# Tuning a minibinder against a Microviridae nonstructural protein

The binder covers a largely nonpolar surface of its target, a nonstructural protein from unclassified Microviridae. A strand and the loop after it run through the middle of this surface, with a helical stretch on one side and further strands on the other.

Target sequence: MRVQLFSVFDTKSRIYLAPFVARSQVDATRQIASSFRDPQMKDTPVGQNPEDFELFLVGSFDDESGDMSVCKPTFVANLGNLRDDSRGSTVSS

Starting minibinder, 73 residues: MSEEEERKRRRREEWLTKNMTIFIGYLRLARKLGNEELARLLARSARRFLKHYGKYMPEDHPVYREFKRVLAE

This is the structural model for those sequences.
């Protein structure tokens, strides 16, 4: 099966974090958004300042052959936006 | 040091440990599969992670030691 590789980019340090796999960009964003519901996340660099982190598509990987295709990092989303808009600044109604 | 500062330090250490564990797992997988190109790219990314974040890890932390050892291979 061929899966997509993603990584979170720390815009302050300019490094990419450990990669992870997902079947699509939609799945990757769902994984990131759901991670913010984990209470342990609040004390991590990502949880503290999610707006400083960006999700990128960085390649694909075939888990049968080990074939890897690397691409120019393609912006997917800012993690601050993925955290959710329920922390909206003004009117939630 | 305050209780809050110690809690933040522990959570940061846990997060770093999770990232290091993932890098170790991918490096081992790439090596097991004989995918030398993937292993080199993963190792390069992991070394950059180590250079930037390693200062927050206790020197004797077992995952941190394993991470450094795997990268030295």
């Amino acid at each position: 099966m061929r899966v997509q590789l993603f990584s979170v980019f720390d815009t302050k340090s300019r490094i990419y974090l450990a990669p992870f796999v997902a079947r699509s960009q939609v799945d990757a964003t769902r994984q990131i958004a759901s991670s913010f519901r984990d209470p342990q996340m609040k004390d991590t660099p990502v949880g503290q300042n999610p707006e400083d982190f960006e999700l990128f598509l960085v390649g694909s990987f075939d888990d049968e052959s080990g074939d890897m295709s690397v691409c120019k990092p393609t912006f997917v989303a800012n993690l601050g936006n993925l955290r959710d808009d329920s922390r909206g600044s003004t009117v939630s109604s | 040091m305050s209780e809050e500062e110690e809690r933040k330090r522990r959570r940061r250490e846990e997060w770093l440990t999770k990232n290091m564990t993932i890098f170790i797992g991918y490096l081992r997988l790439a090596r097991k599969l004989g995918n030398e190109e993937l292993a080199r790219l993963l190792a390069r990314s992991a070394r950059r992670f180590l250079k930037h974040y390693g200062k927050y890890m206790p020197e004797d932390h077992p995952v941190y030691r394993e991470f450094k050892r795997v990268l030295a291979e």

The target's central strand carries Ile15 and Tyr16 and leads into the loop of Leu17, Ala18 and Pro19. The helical side presents Asp43, Thr44 and Pro45, while the flanking strands present Phe61, Met68 and Val70. The binder meets this surface with two helices.

All structures and binding outcomes described here come from computation, and none has been measured. Each step makes one substitution in the parent, meaning the best design so far.

## Step 1: L41V

L41V, in helix 2, leaves predicted binding essentially unchanged. The binder's Leu41 only grazes the target's Val70, so a shorter side chain probably has little to lose. The valine variant cannot be placed on the target with confidence, which leaves its contacts unknown. The starting design remains the parent.

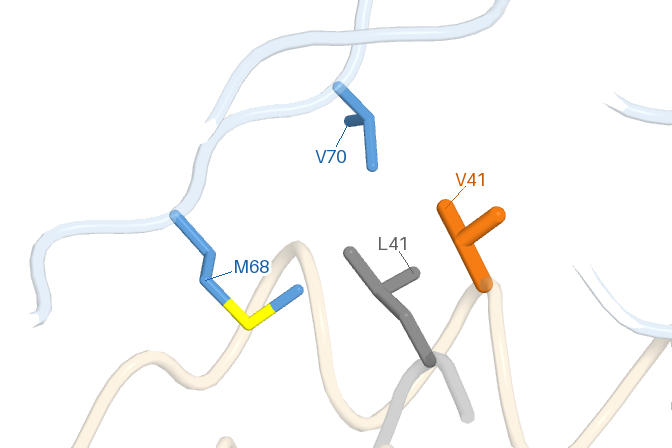
L41V near the target's Met68 and Val70, with the old side chain in gray, the new one in orange and target residues in blue. The close-ups each come from a single predicted structure, whose polar contacts are dashed; a bond that most other predictions lack is treated as absent in the text.

## Step 2: W15H

With W15H, computed binding goes down. Trp15, on the binder's helix 1, lies against the target's Leu17, Thr44 and Pro45, linking the central loop to the helical side. Histidine's smaller, more polar ring may be unable to span that distance, although the variant yields no reliable pose to confirm this. Trp15 stays.

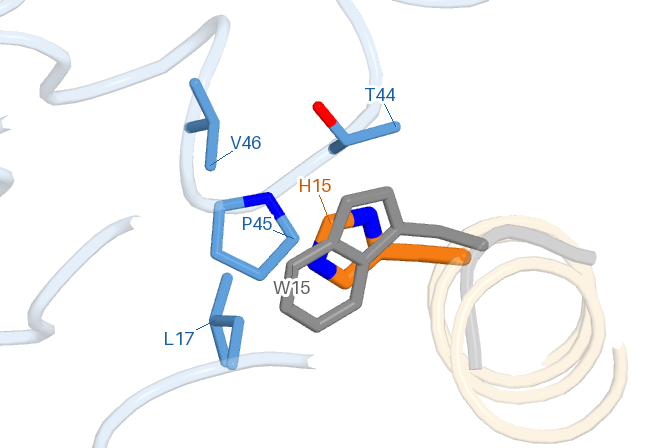
W15H beside the target's Leu17, Thr44, Pro45 and Val46.

## Step 3: Y26R

Y26R is predicted to diminish binding. In the parent, Tyr26 of helix 1 rests on the target's Pro19, a common pairing of aromatic and proline rings. Arginine puts a flexible, charged chain at this nonpolar spot, a likely mismatch, but how the variant sits on the target is uncertain. The substitution is dropped.

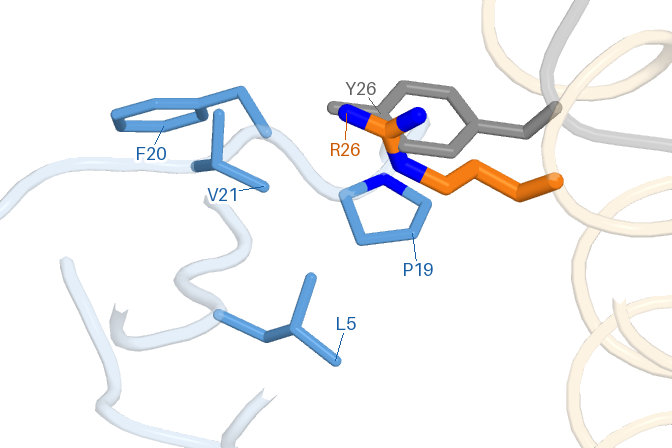
Y26R with the target's Leu5, Pro19, Phe20 and Val21.

## Step 4: L38A

L38A scores far above the parent. Leu38, in the binder's helix 2, presses against the target's Met68, whereas Ala38 merely brushes the target's Val70. Elsewhere, the binder's Tyr26 gains contact with the target's Phe61, and the binder's Arg48 loses its hydrogen bond to the target backbone at Arg14.

Alanine's own contact hardly explains so large a gain. One reading is that the bulky leucine props the surfaces apart, and that trimming it lets the binder settle differently. A side chain can touch the target and still be in the way. L38A is carried forward.

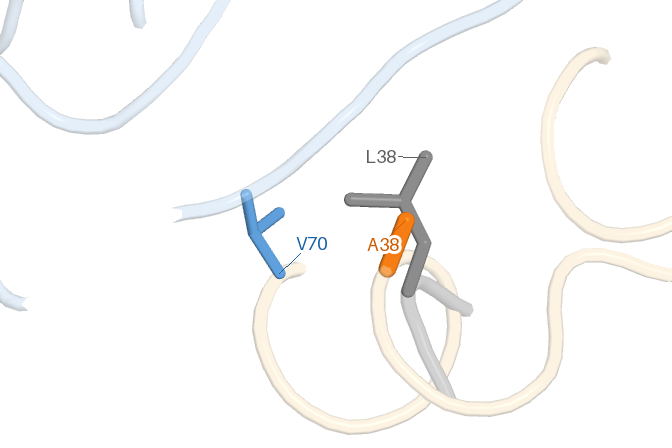
L38A near the target's Val70, with the old binder laid onto the new pose.

## Step 5: F23I

Predicted binding is sharply reduced by F23I. From helix 1, Phe23 covers the target's central loop at Leu17, Ala18 and Pro19. Isoleucine is also hydrophobic, but it is smaller and branches near the backbone, which suggests that the reach and flat shape of the ring matter. No dependable pose emerges for the variant, and Phe23 is retained.

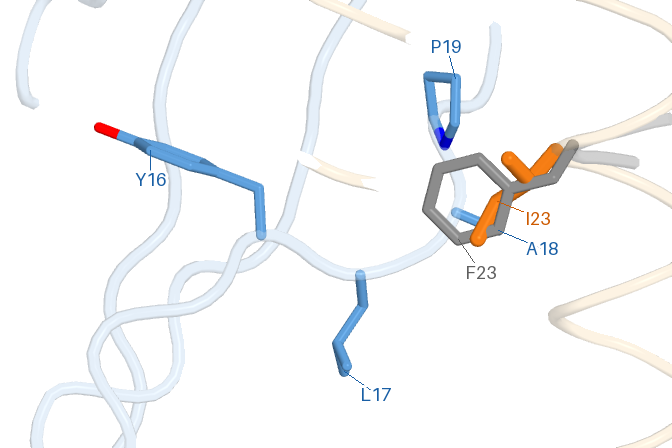
F23I against the target's Tyr16, Leu17, Ala18 and Pro19.

## Step 6: L29M

L29M is predicted to be strongly deleterious. Leu29 of helix 1 fits against the target's Phe61, Gly66 and Met68, and methionine keeps only Phe61 and Met68. The binder's Tyr26 also leaves the target's Phe61, while its Arg48 regains the hydrogen bond to the target's Arg14 backbone. These shifts reverse those seen with L38A, so methionine may undo that arrangement. The parent keeps Leu29.

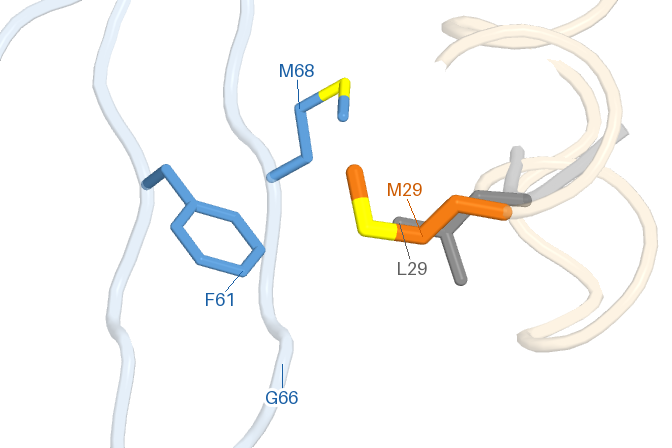
L29M among the target's Phe61, Gly66 and Met68.

## Step 7: Y26Q

Computed binding goes down steeply with Y26Q. In the current parent, Tyr26 nestles among the target's Leu5, Pro19, Phe61 and Met68. Glutamine offers this hydrophobic cluster a polar amide in place of a broad ring. Its placement is unresolved, but together with Y26R the result suggests that the site needs nonpolar bulk. The parent stands.

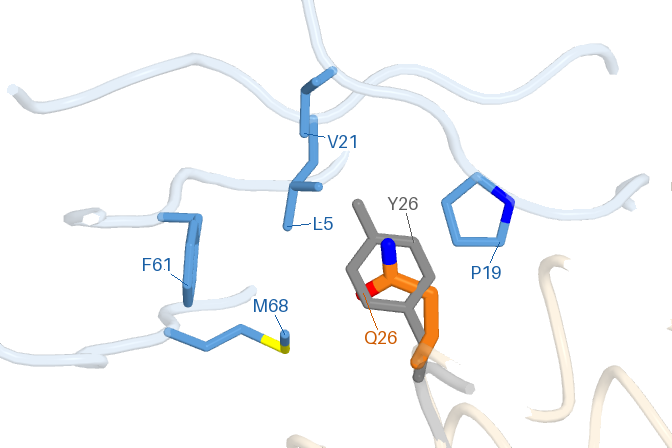
Y26Q with the target's Leu5, Pro19, Val21, Phe61 and Met68.

## Step 8: R48I

R48I scores far below the parent. Both arginine and isoleucine at this helix 2 position lie against the target's Ile15, so the local contact does not explain the drop. Farther off, the binder's Tyr26 loses touch with the target's Phe61. A stiff, branched side chain might nudge the whole binder out of position. R48I is discarded.

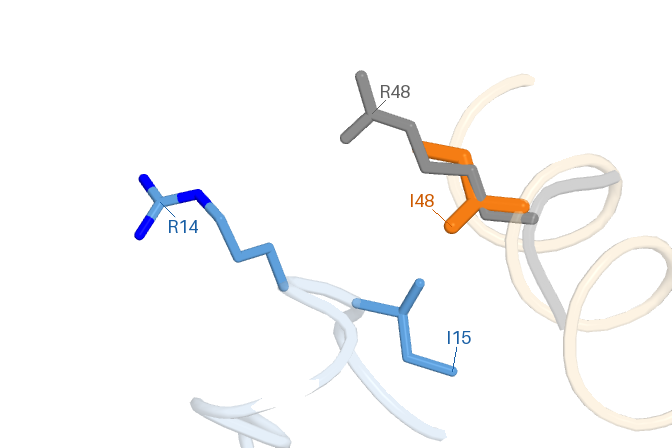
R48I next to the target's Arg14 and Ile15.

## Step 9: Y26F

Predicted binding is improved by Y26F. The substitution removes only the hydroxyl group, and the ring still meets the target's Leu5, Pro19 and Met68. Its contact with the target's Phe61 is absent in this model, as is the salt bridge from the binder's Arg7 to the target's Asp43.

The gain therefore does not show up as added contacts. A plausible cause is that phenylalanine avoids the cost of burying a hydroxyl among nonpolar groups. Y26F joins L38A in the parent.

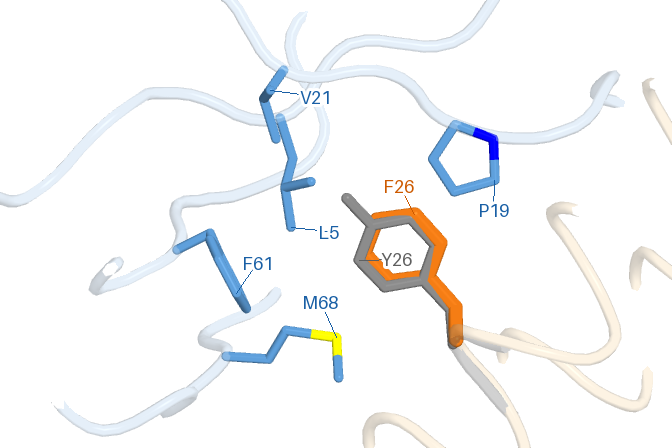
Y26F amid the target's Leu5, Pro19, Val21, Phe61 and Met68.

## Step 10: L29F

L29F is predicted to be deleterious. In this parent, Leu29 touches the target's Phe61 and Met68, and phenylalanine reaches Gly66 as well. The wider contact does not account for the result, though the rigid ring may crowd a space that suits leucine. As after L29M, Leu29 is kept.

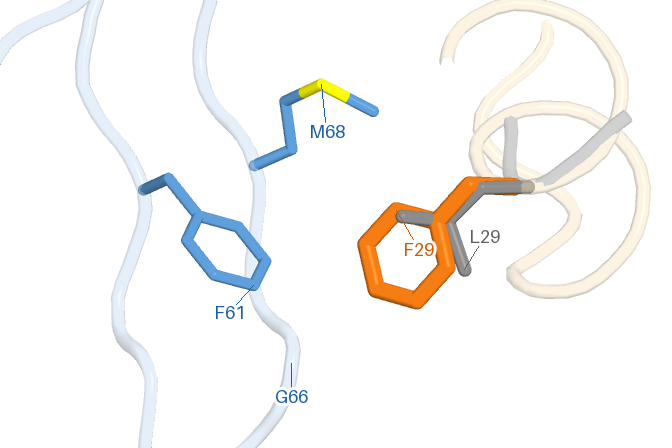
L29F facing the target's Phe61, Gly66 and Met68.

## Step 11: S45N

S45N is predicted to boost binding greatly. Ser45, on the binder's helix 2, scarcely reaches the target's Tyr16, while the longer asparagine settles against it. No new hydrogen bond appears, so the benefit probably comes from filling a gap beside the central strand with a group that still tolerates water. The new parent carries Y26F, L38A and S45N.

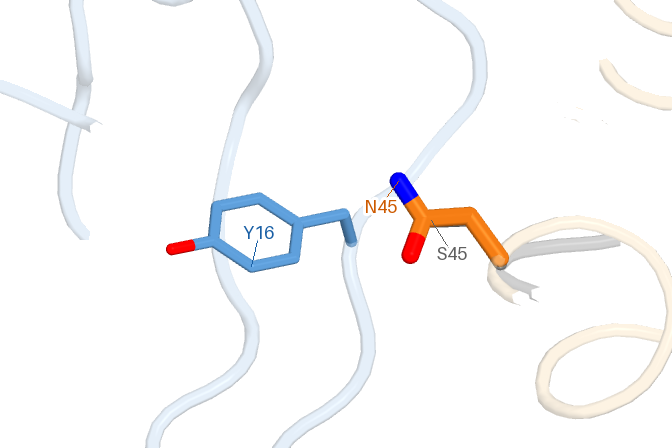
S45N alongside the target's Tyr16.

## Step 12: I22T

I22T is predicted to be neutral. Ile22 of helix 1 contacts the target's Ala18 and Pro19, and the smaller threonine keeps only Ala18. The binder's Phe23, Phe26 and Leu42 also cover that proline, which may be why the loss is tolerated. With no gain to keep, Ile22 remains.

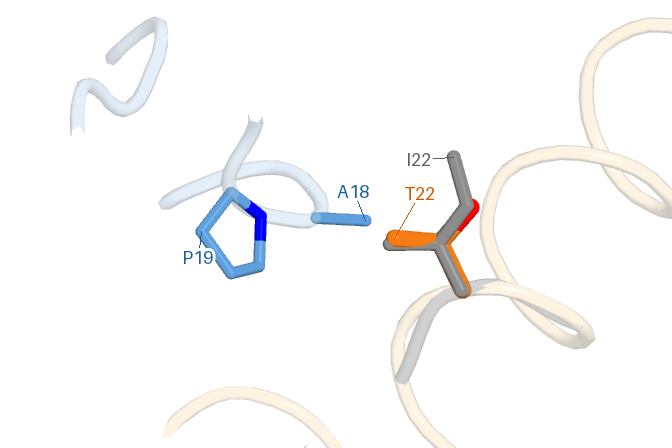
I22T by the target's Ala18 and Pro19.

## Step 13: L33K

Computed binding holds about level with L33K. Leu33 of helix 1 leans on the target's Gly66, whereas lysine forms a hydrogen bond to the target backbone at Ser65. Meanwhile, the binder's Leu29 loses contact with the target's Met68. The new polar bond may roughly offset the lost packing, and the substitution is not adopted.

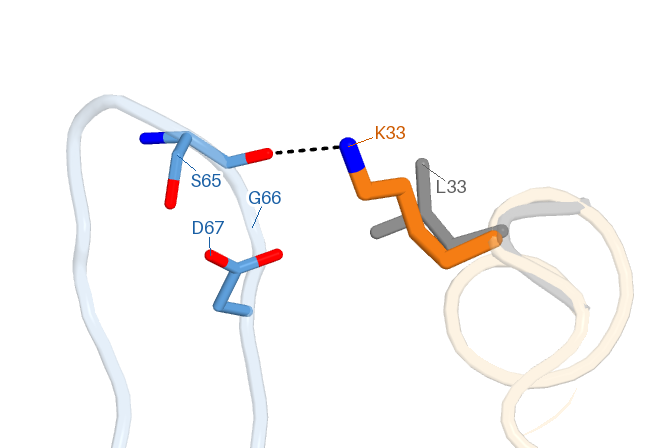
L33K near the target's Ser65, Gly66 and Asp67.

## Step 14: N19Q

N19Q scores about the same as the parent. Asn19, in helix 1, touches the target's Ala18 and hydrogen-bonds to its backbone. Glutamine does both too, so the site appears to accept the same amide on a chain one carbon longer. The parent keeps Asn19.

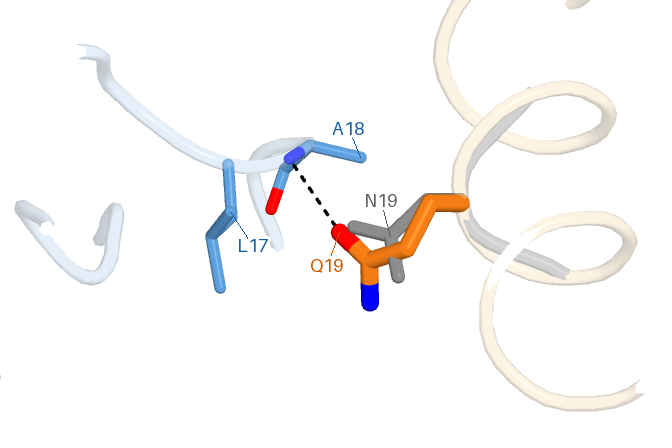
N19Q with the target's Leu17 and Ala18.

## Step 15: L41V

Made in the current parent, L41V again leaves predicted binding unchanged. Leu41 now sits against the target's Val70, and valine reduces this to a glancing touch. A neutral result in both backgrounds suggests that this contact contributes little. Leu41 stays.

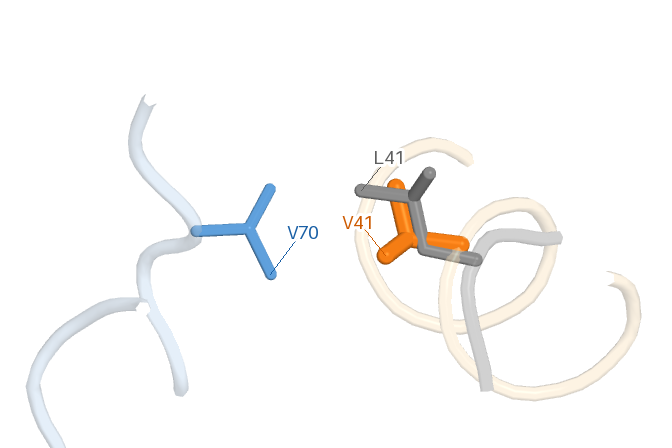
L41V opposite the target's Val70.

## Step 16: F23T

F23T is predicted to diminish binding severely. Where Phe23 spans the target's Leu17, Ala18 and Pro19, threonine only skims Ala18. The binder's Ile22 and Leu42 both come away from the target's Pro19, and its Arg11 loses a hydrogen bond to the target backbone at Pro39.

A new hydrogen bond from the binder's Asn45 to the target's Tyr16 backbone evidently does not compensate. The ring seems to support the packing around it, and Phe23 is retained.

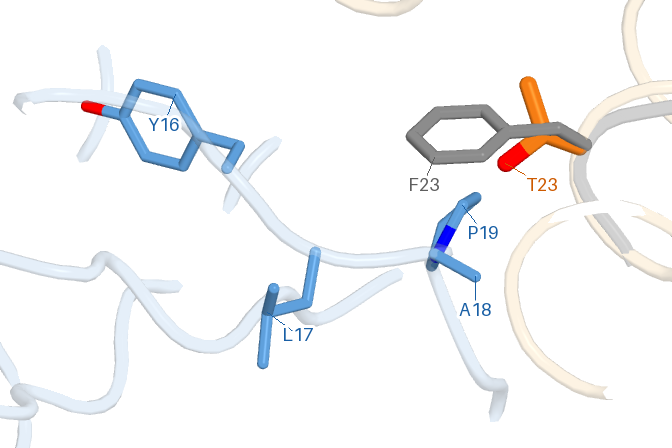
F23T over the target's Tyr16, Leu17, Ala18 and Pro19.

## Step 17: W15Q

With W15Q, predicted binding is greatly reduced. Glutamine keeps tryptophan's contact with the target's Thr44 but gives up Leu17 and Pro45. The binder's Arg11 loses both its salt bridge to the target's Asp43 and its hydrogen bond to the Pro39 backbone, and the binder's Leu42 parts from the target's Pro19. Taken with W15H, this suggests that the large indole ring anchors this end of the interface. Trp15 remains.

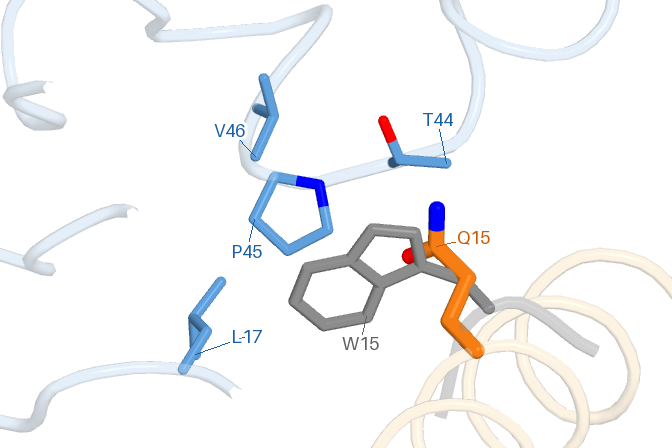
W15Q beside the target's Leu17, Thr44, Pro45 and Val46.

## Step 18: F23S

F23S scores far below the parent. Serine trades the ring's coverage of the target's central loop for a faint touch on Ala18. As with threonine, the binder's Ile22 and Leu42 lose the target's Pro19, and a hydrogen bond to the target backbone is lost at the binder's Arg11 and gained at its Asn45. Since nonpolar isoleucine also fares poorly, the missing ring is a likelier cause than polarity alone. The parent is kept.

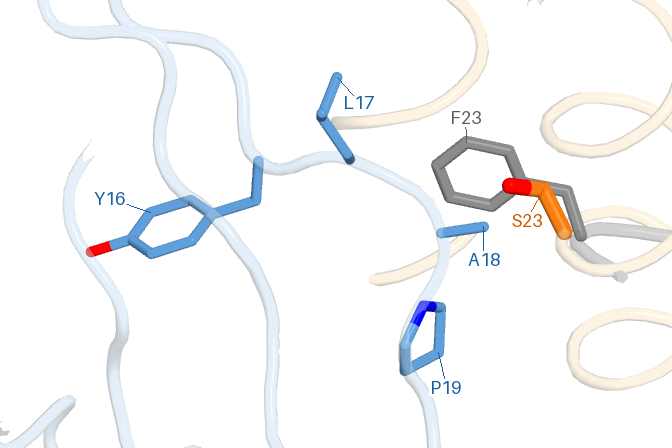
F23S with the target's Tyr16, Leu17, Ala18 and Pro19.

## Step 19: R48N

R48N is predicted to be neutral. Like arginine, asparagine lies against the target's Ile15, so neither positive charge nor length seems essential here. The large drop with R48I may instead reflect isoleucine's branched, nonpolar shape, although that substitution is made in an earlier parent. Arg48 stays.

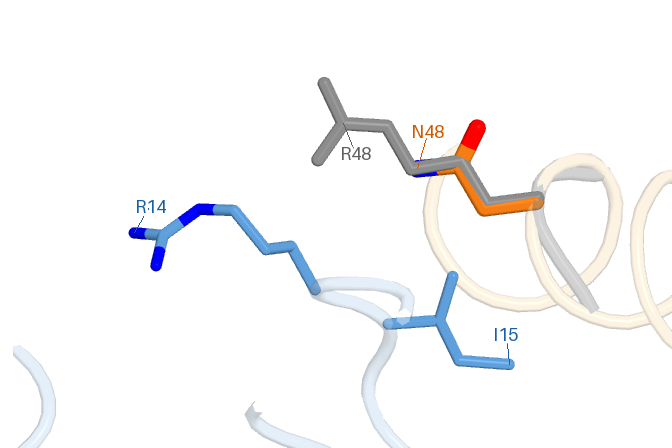
R48N next to the target's Arg14 and Ile15.

## The resulting design

The best design overall is the parent from step 11, which combines Y26F, L38A and S45N. Its predicted binding is far above that of the start, and its interface is modelled with confidence. In the model of this complex, the binder's Phe26 does reach the target's Phe61, Ala38 lies against the target's Met68, and the binder's loop residue Asn35 hydrogen-bonds to that methionine's backbone.

Final sequence: MSEEEERKRRRREEWLTKNMTIFIGFLRLARKLGNEEAARLLARNARRFLKHYGKYMPEDHPVYREFKRVLAE

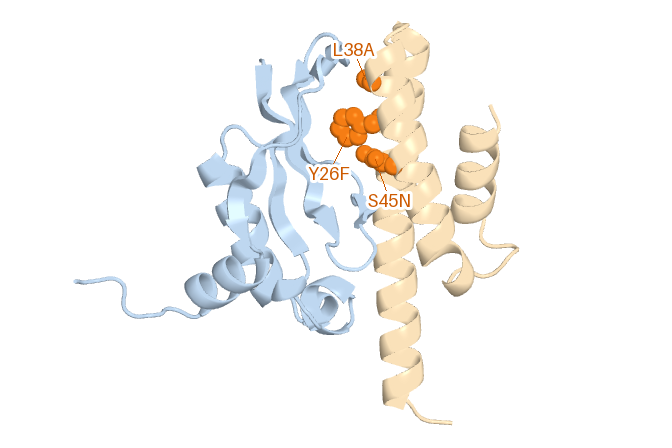
The whole final complex, with the target in pale blue, the binder in pale orange and the side chains changed by Y26F, L38A and S45N as orange spheres.

## What this target wants from a binder

The predictions favor a row of aromatic side chains on the binder's helix 1. Trp15 links the target's Leu17 to Thr44 and Pro45, Phe23 covers the target's central loop, and Phe26 fills the hydrophobic cluster around the target's Pro19 and Met68. Beside them, binder position 29 does best with leucine. On helix 2, the predictions favor a small alanine at 38 and an asparagine at 45 that reaches the target's Tyr16.

There is more freedom at other binder positions, where Gln19, Thr22, Lys33, Val41 and Asn48 each leave computed binding about level. The changes to avoid, as modelled, are smaller side chains at 15 or 23, charged or polar replacements for the ring at 26, methionine or phenylalanine at 29, leucine's bulk at 38, and isoleucine at 48.